Q: The target is a TACK group peroxiredoxin: MKQCEQERVAIIINSTSYDRVDYALTIASTSAALGKEVHVLFTYGAIHRLLKGKADEIGEETNPWIRETFTKQLEKGFPKISEKLINLKKFDGKIYACVAAMALHNIIKDELVDEVNNVTGIAAFLEAAEGASMTLYV

The starting minibinder is: NDDEEERMMKVMIKIARNVARNILRERGVEPTDENMARVLKDPESRRRVKKELKRAFFLLPINGFDQIDEVLKRLEEELQ

A model of the two together, with the target as the first chain:
């Protein structure tokens, strides 16, 4: 049997919280760098992390105790969400913006960062993610 | 411990392989083991692989900056 085929990873991000998105993208980026076929869907509030200029805002939805920690990390030059999105794409990770979430938040495609591969619905995402060896909901 | 260090070395080698693959893809070249070995033999391409590997290690992150030359040496051995 052919065992050399690329493993597929599917991640659905429903959290807007900086720390949750940051670590979800760490998992996605590391998986992609290891040669896995990675698909990441941003849905509901998480769609705001794909808006131009908004990815790296800590935000009120981030737990107050963690905001200061991440603020200090960003001041020290630690990797930020926007850089992780770029890195994920560099390793052929696929970034999907949920069309329903865009409609819910009155967002159009031109407002999204260039790293977004597709604007899609959940059905098309599930088709792309079929057979994933790892599926995460964040 | 030594087992964890070897496990991490294998991870770093996999990442380095995919860095080389991505450079070939960017150039429109089939990412075969032979072509990746050629990338690592070419000094200019090798410097680019090192630069991209350092960036990947920074962003993931992975603490392996002092091991990059060993990582590339071991990748070359795998590509033979």
């Amino acid at each position: 049997m052919k065992q050399c085929e690329q493993e597929r990873v599917a991640i659905i991000i429903n959290s807007t919280s900086y720390d949750r998105v940051d670590y979800a993208l760490t998992i996605a980026s590391t998986s992609a760098a290891l040669g896995k076929e990675v698909h990441v869907l941003f849905t509901y509030g998480a769609i705001h992390r794909l808006l131009k200029g908004k990815a790296d805002e800590i935000g009120e939805e981030t737990n107050p105790w963690i905001r200061e920690t991440f603020t200090k990390q960003l001041e020290k030059g630690f990797p930020k969400i926007s850089e992780k999105l770029i890195n994920l794409k560099k390793f052929d990770g696929k970034i999907y913006a949920c069309v329903a979430a865009m409609a819910l938040h009155n967002i159009i495609k031109d407002e999204l960062v260039d790293e977004v591969n597709n604007v899609t619905g959940i059905a098309a995402f599930l088709e792309a993610a079929e057979g994933a060896s790892m599926t995460l909901y964040v | 411990n030594d087992d964890e260090e070897e496990r991490m070395m294998k991870v770093m080698i996999k990442i380095a392989r995919n860095v080389a693959r991505n450079i070939l893809r960017e150039r429109g070249v089939e990412p075969t083991d032979e072509n990746m070995a050629r990338v690592l033999k070419d000094p200019e391409s090798r410097r680019r692989v090192k630069k991209e590997l350092k960036r990947a290690f920074f962003l993931l992150p992975i603490n392996g900056f002092d091991q990059i030359d060993e990582v590339l040496k071991r990748l070359e051995e795998e590509l033979q």

A: All structures and binding outcomes here are computed predictions, not measurements.

Q: The first trial is R25K, in the binder's first helix. How would you categorise it?

A: Affinity-neutral, by prediction. Arg25 only grazes the target's Asp92, whereas lysine forms a salt bridge with it. The pairing may be too exposed to water to add much. The starting design remains the incumbent.

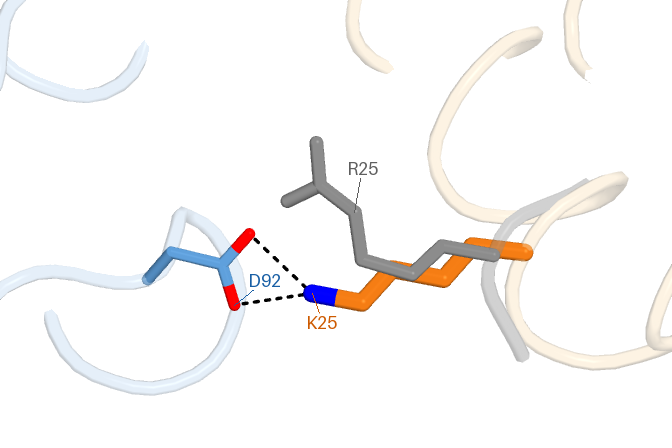
R25K beside the target's Asp92, with the old side chain gray, the new one orange and target residues blue. Throughout, dashed lines are the polar contacts of just the one model drawn; a bond that most other predictions lack is treated as absent in the text.

Q: How does N18Y, in the same helix, bind compared with the incumbent?

A: More weakly, the prediction says. Asn18 hydrogen-bonds to the backbone of the target's Ala33, but tyrosine yields no reliable bound arrangement. A large ring probably cannot fit where the small amide does. Asn18 stays.

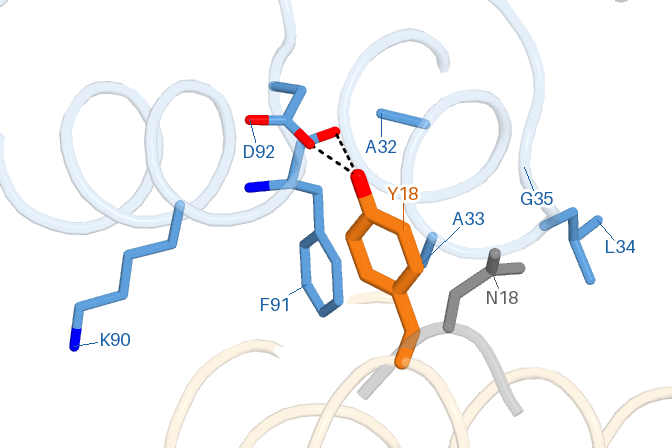
N18Y near the target's Ala33, Leu34 and Phe91.

Q: Is binding impaired by E52I, in the binder's third helix?

A: No, it's predicted to be preserved. Glu52's salt bridge to the target's Lys90 gives way to a faint touch on Phe91. The binder's Asn22 also loses its hydrogen bond to the Lys90 backbone, while Asn18 gains one to the target's Ala32 backbone. The bridge seems dispensable, but without a gain, Glu52 stays.

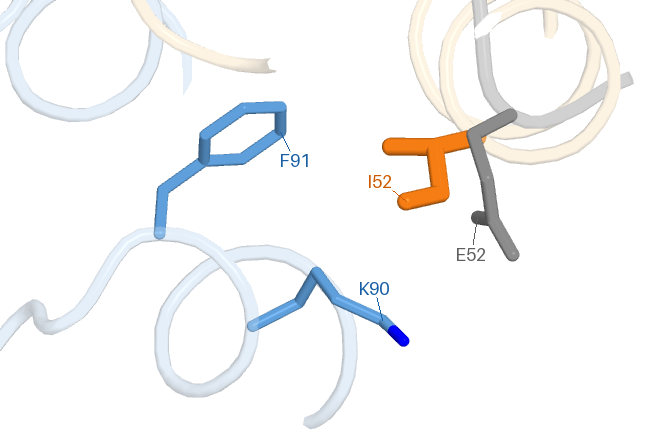
E52I with the target's Lys90 and Phe91.

Q: Where does L60Q, further along that helix, fall?

A: It's predicted to be affinity-reducing. Leu60 rests against the target's Ser29 and Thr30, and with glutamine the complex cannot be modelled confidently. Burying a polar amide there may be costly, so leucine remains.

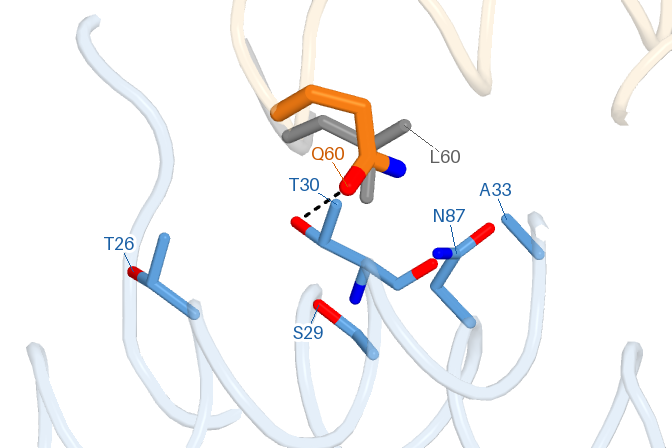
L60Q facing the target's Ser29 and Thr30.

Q: And how does L60M compare with the incumbent?

A: It's expected to bind about as well. Methionine keeps the contact with the target's Thr30, though not Ser29. This suggests hydrophobic character matters more than leucine's exact shape. The incumbent stands.

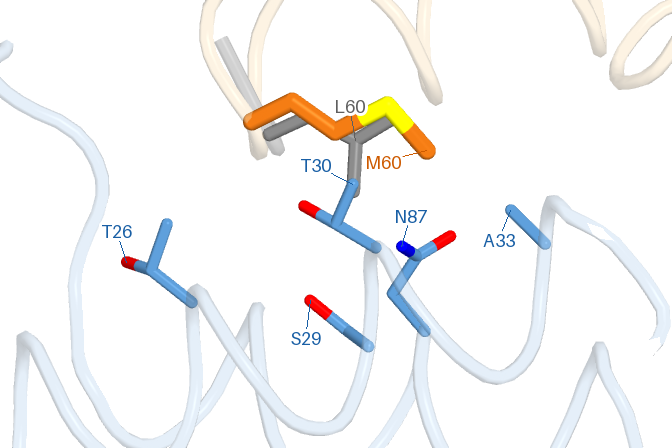
L60M beside the target's Ser29 and Thr30.

Q: Does the neighbouring mutation L59V impair binding?

A: Not at all; predicted binding is enhanced. Leu59 lies against the target's Pro79, Glu83 and Asn87, and valine trades Pro79 for Lys84. The binder's Arg55 also gains a hydrogen bond to Asn87 and contact with Lys90. Branching nearer the backbone may seat this helix better. L59V joins the incumbent.

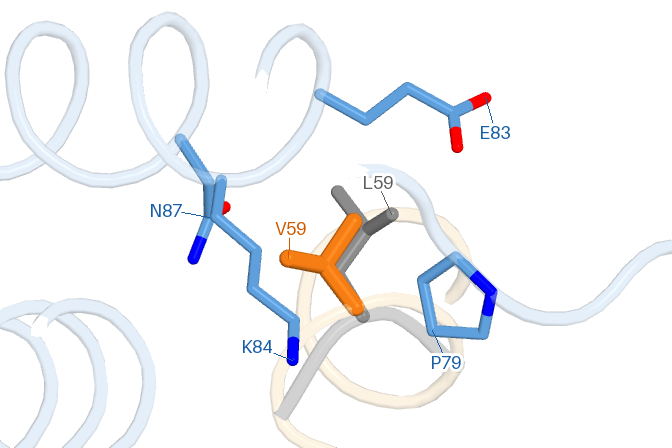
L59V among the target's Pro79, Glu83, Lys84 and Asn87.

Q: How would you classify P61H, in the loop after that helix?

A: Affinity-enhancing, as modelled. Pro61 has no consistent contact, while histidine leans on the target's Pro79 and hydrogen-bonds to Lys84. The binder's Arg55 leaves Asn87 and the like-charged Lys90 for a salt bridge with Glu83, and Asn18 gains contact with the target's Phe91. Both the new loop contacts and the eased repulsion could contribute. P61H is carried forward.

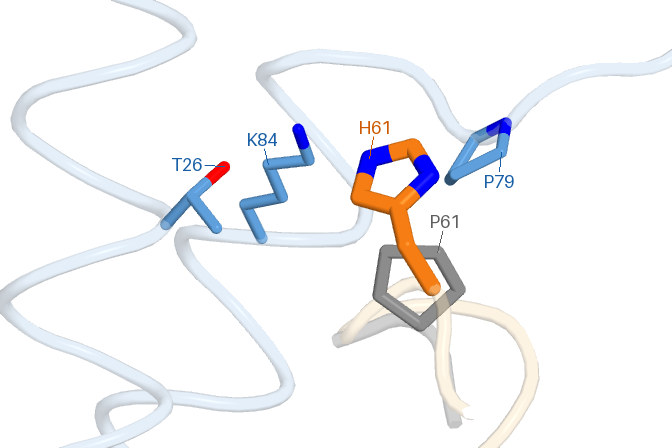
P61H with the target's Pro79 and Lys84.

Q: Describe the binding of V11R, in the first helix, relative to the incumbent.

A: It's predicted to be weaker. Arginine touches the target's Leu34 as valine does, but contacts elsewhere suffer. The binder's Arg55 and Val59 lose Glu83, His61 loses its hydrogen bond to Lys84, and Arg55 again nears Lys90's positive charge. The long, charged side chain may shift the whole binder. Val11 stays.

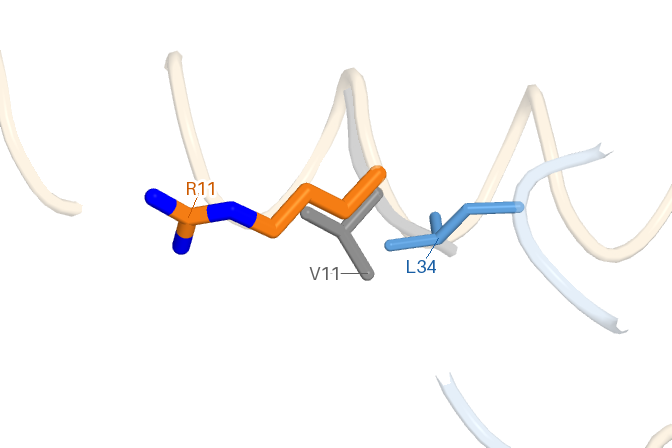
V11R next to the target's Leu34.

Q: Is binding impaired by L60K?

A: Yes, severely, in the prediction. Leucine's fit against the target's Ser29 and Thr30 gives way to no dependable placement of the binder. Burying a charge probably costs even more than burying glutamine's amide. Leu60 is retained.

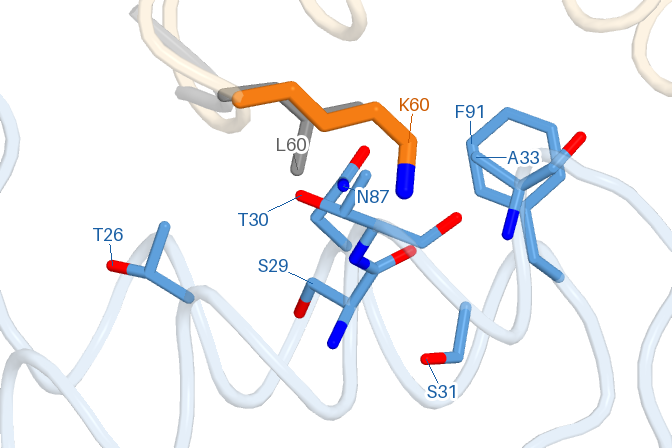
L60K laid onto the earlier design's pose, near the target's Ser29 and Thr30.

Q: Which category fits N22Y, in the first helix?

A: Affinity-enhancing, by prediction. Asn22 hydrogen-bonds to the backbone of the target's Lys90, while tyrosine lies against that residue instead. Lysine's long hydrocarbon stem can support an aromatic ring, which may outweigh the lost bond. N22Y enters the incumbent.

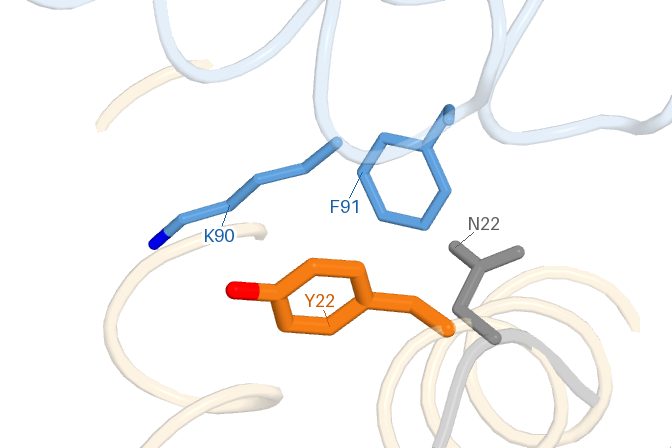
N22Y beside the target's Lys90 and Phe91.

Q: How does H61W bind by comparison?

A: More weakly, as computed. Tryptophan keeps histidine's contact with the target's Pro79 and adds Phe78, but loses the hydrogen bond to Lys84. Its bulk may suit this spot poorly despite the added contact. His61 stays.

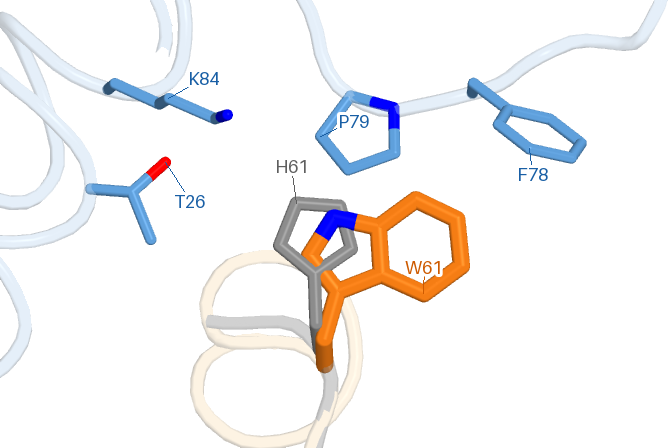
H61W near the target's Phe78, Pro79 and Lys84.

Q: Does H61E weaken binding?

A: No, it's expected to hold. Glutamate still reaches the target's Pro79 but also lacks histidine's hydrogen bond to Lys84. That bond therefore seems inessential, and its loss alone is unlikely to explain tryptophan's result. The incumbent is unchanged.

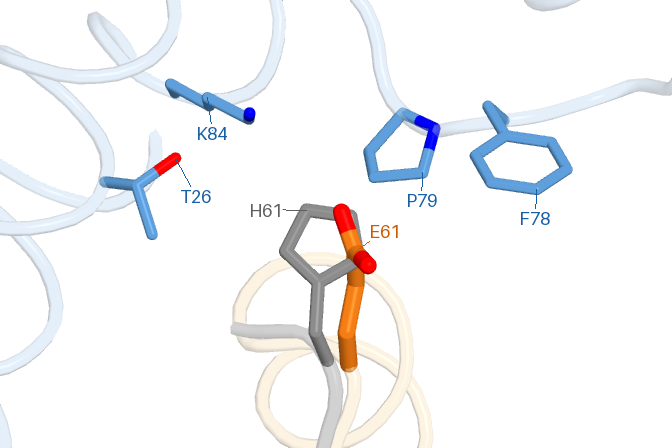
H61E with the target's Pro79 and Lys84.

Q: How would you categorise H61D?

A: As affinity-reducing in the prediction. Aspartate loses histidine's contacts with the target's Pro79 and Lys84 and finds no stable replacement. It has glutamate's charge but is shorter, so reach is the likely difference. Histidine remains.

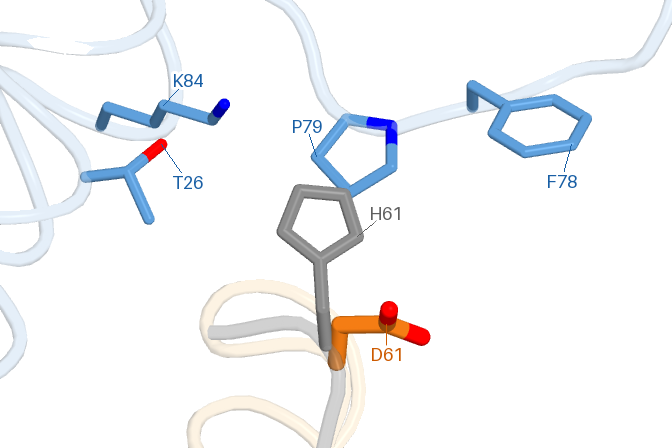
H61D beside the target's Pro79 and Lys84.

Q: How does K14P, in the first helix, compare with the incumbent?

A: It's modelled to bind less tightly. Lys14 lies against the target's Leu34, whereas proline only brushes Ala33 and Leu34. Proline lacks lysine's long stem and may also distort the helix. Lys14 stays.

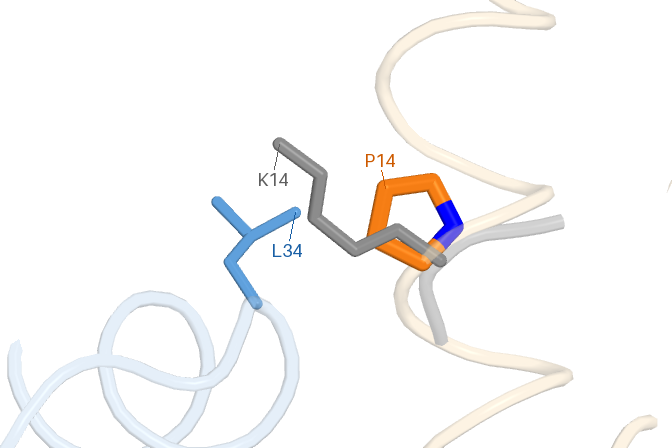
K14P next to the target's Leu34.

Q: Is binding impaired by K14Y?

A: Yes, a large loss is predicted. Lysine's contact with the target's Leu34 goes, and no trustworthy complex emerges. With proline's result, this suggests the site prefers a slender, flexible side chain to a rigid ring. Lysine is kept.

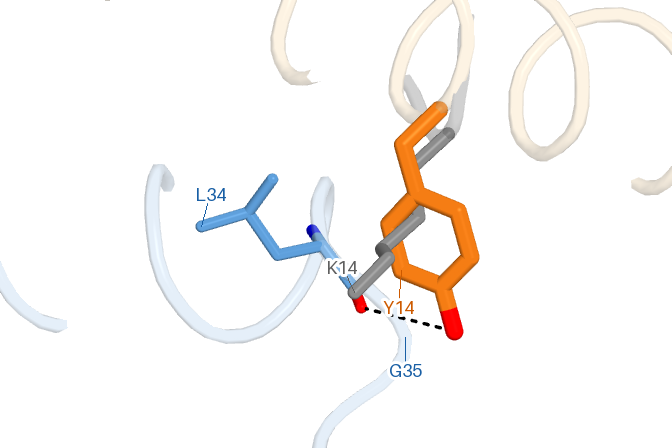
K14Y near the target's Leu34 and Gly35.

Q: Where does V59I, in the third helix, fall?

A: It's predicted to be affinity-neutral. Isoleucine meets the target's Glu83, Lys84 and Asn87 just as valine does. Both branch at the beta carbon, unlike leucine, which may be the useful feature. Val59 stays.

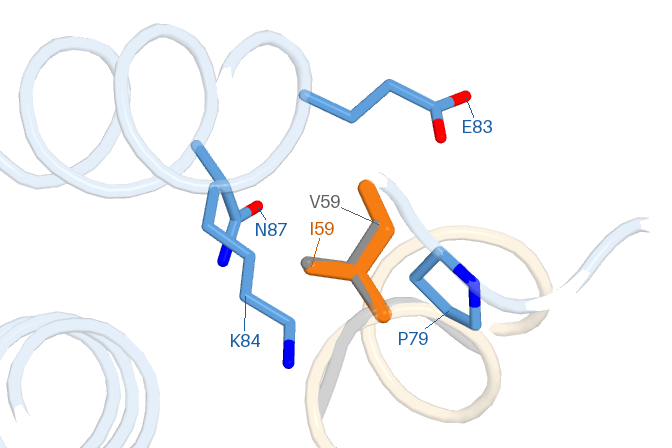
V59I among the target's Glu83, Lys84 and Asn87.

Q: How does R55F, in the same helix, bind compared with the incumbent?

A: More tightly, by prediction. Arg55 touches the target's Glu83 and forms a salt bridge with it, while phenylalanine spreads across Glu83, Ile86 and Asn87. The binder's Tyr22, Arg25 and Phe58 also gain contacts with the target's Phe91, Asp92 and Gly77, respectively. Broader packing appears to outweigh the lost bridge, and R55F is carried forward.

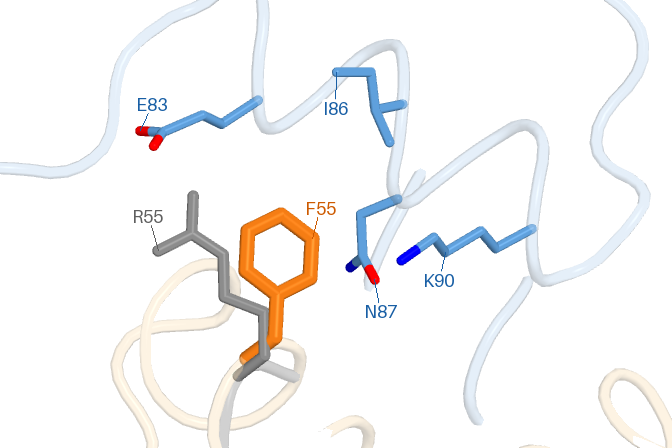
R55F with the target's Glu83, Ile86, Asn87 and Lys90.

Q: Which design is best overall?

A: The one combining N22Y, R55F, L59V and P61H. Its interface is modelled confidently, and it's predicted to bind far better than the starting design.

Its sequence is: NDDEEERMMKVMIKIARNVARYILRERGVEPTDENMARVLKDPESRRRVKKELKFAFFVLHINGFDQIDEVLKRLEEELQ

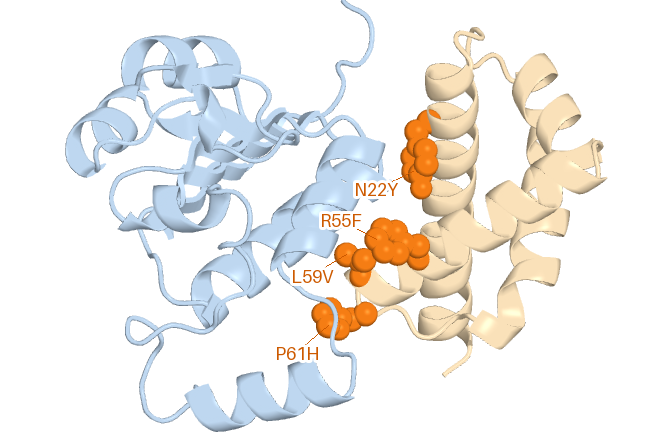
The whole final complex, with the target pale blue, the binder pale orange and side chains that differ from the start as orange spheres.

Q: What does this target want from a binder?

A: The predictions favor close packing over salt bridges. Along the target's helix from Glu83 to Phe91, they favor aromatic rings at binder positions 22 and 55 and a beta-branched residue at 59. Position 60 needs a hydrophobic side chain such as leucine or methionine against the target's Thr30. Position 61 does best with histidine or glutamate, which reach the target's Pro79 without great bulk.

Around the target's Ala33 and Leu34, the predictions favor keeping the binder's Val11, Lys14 and Asn18. The binder's Ile15 also contacts Ala33, Val19 and Ala56 meet Phe91, and Phe58 covers the loop from Gly77 to Pro79, though no trial varies them.

On the binder, the predictions argue against polar or charged residues at 60, arginine at 11, proline at 14, tyrosine at 14 or 18, and tryptophan or aspartate at 61.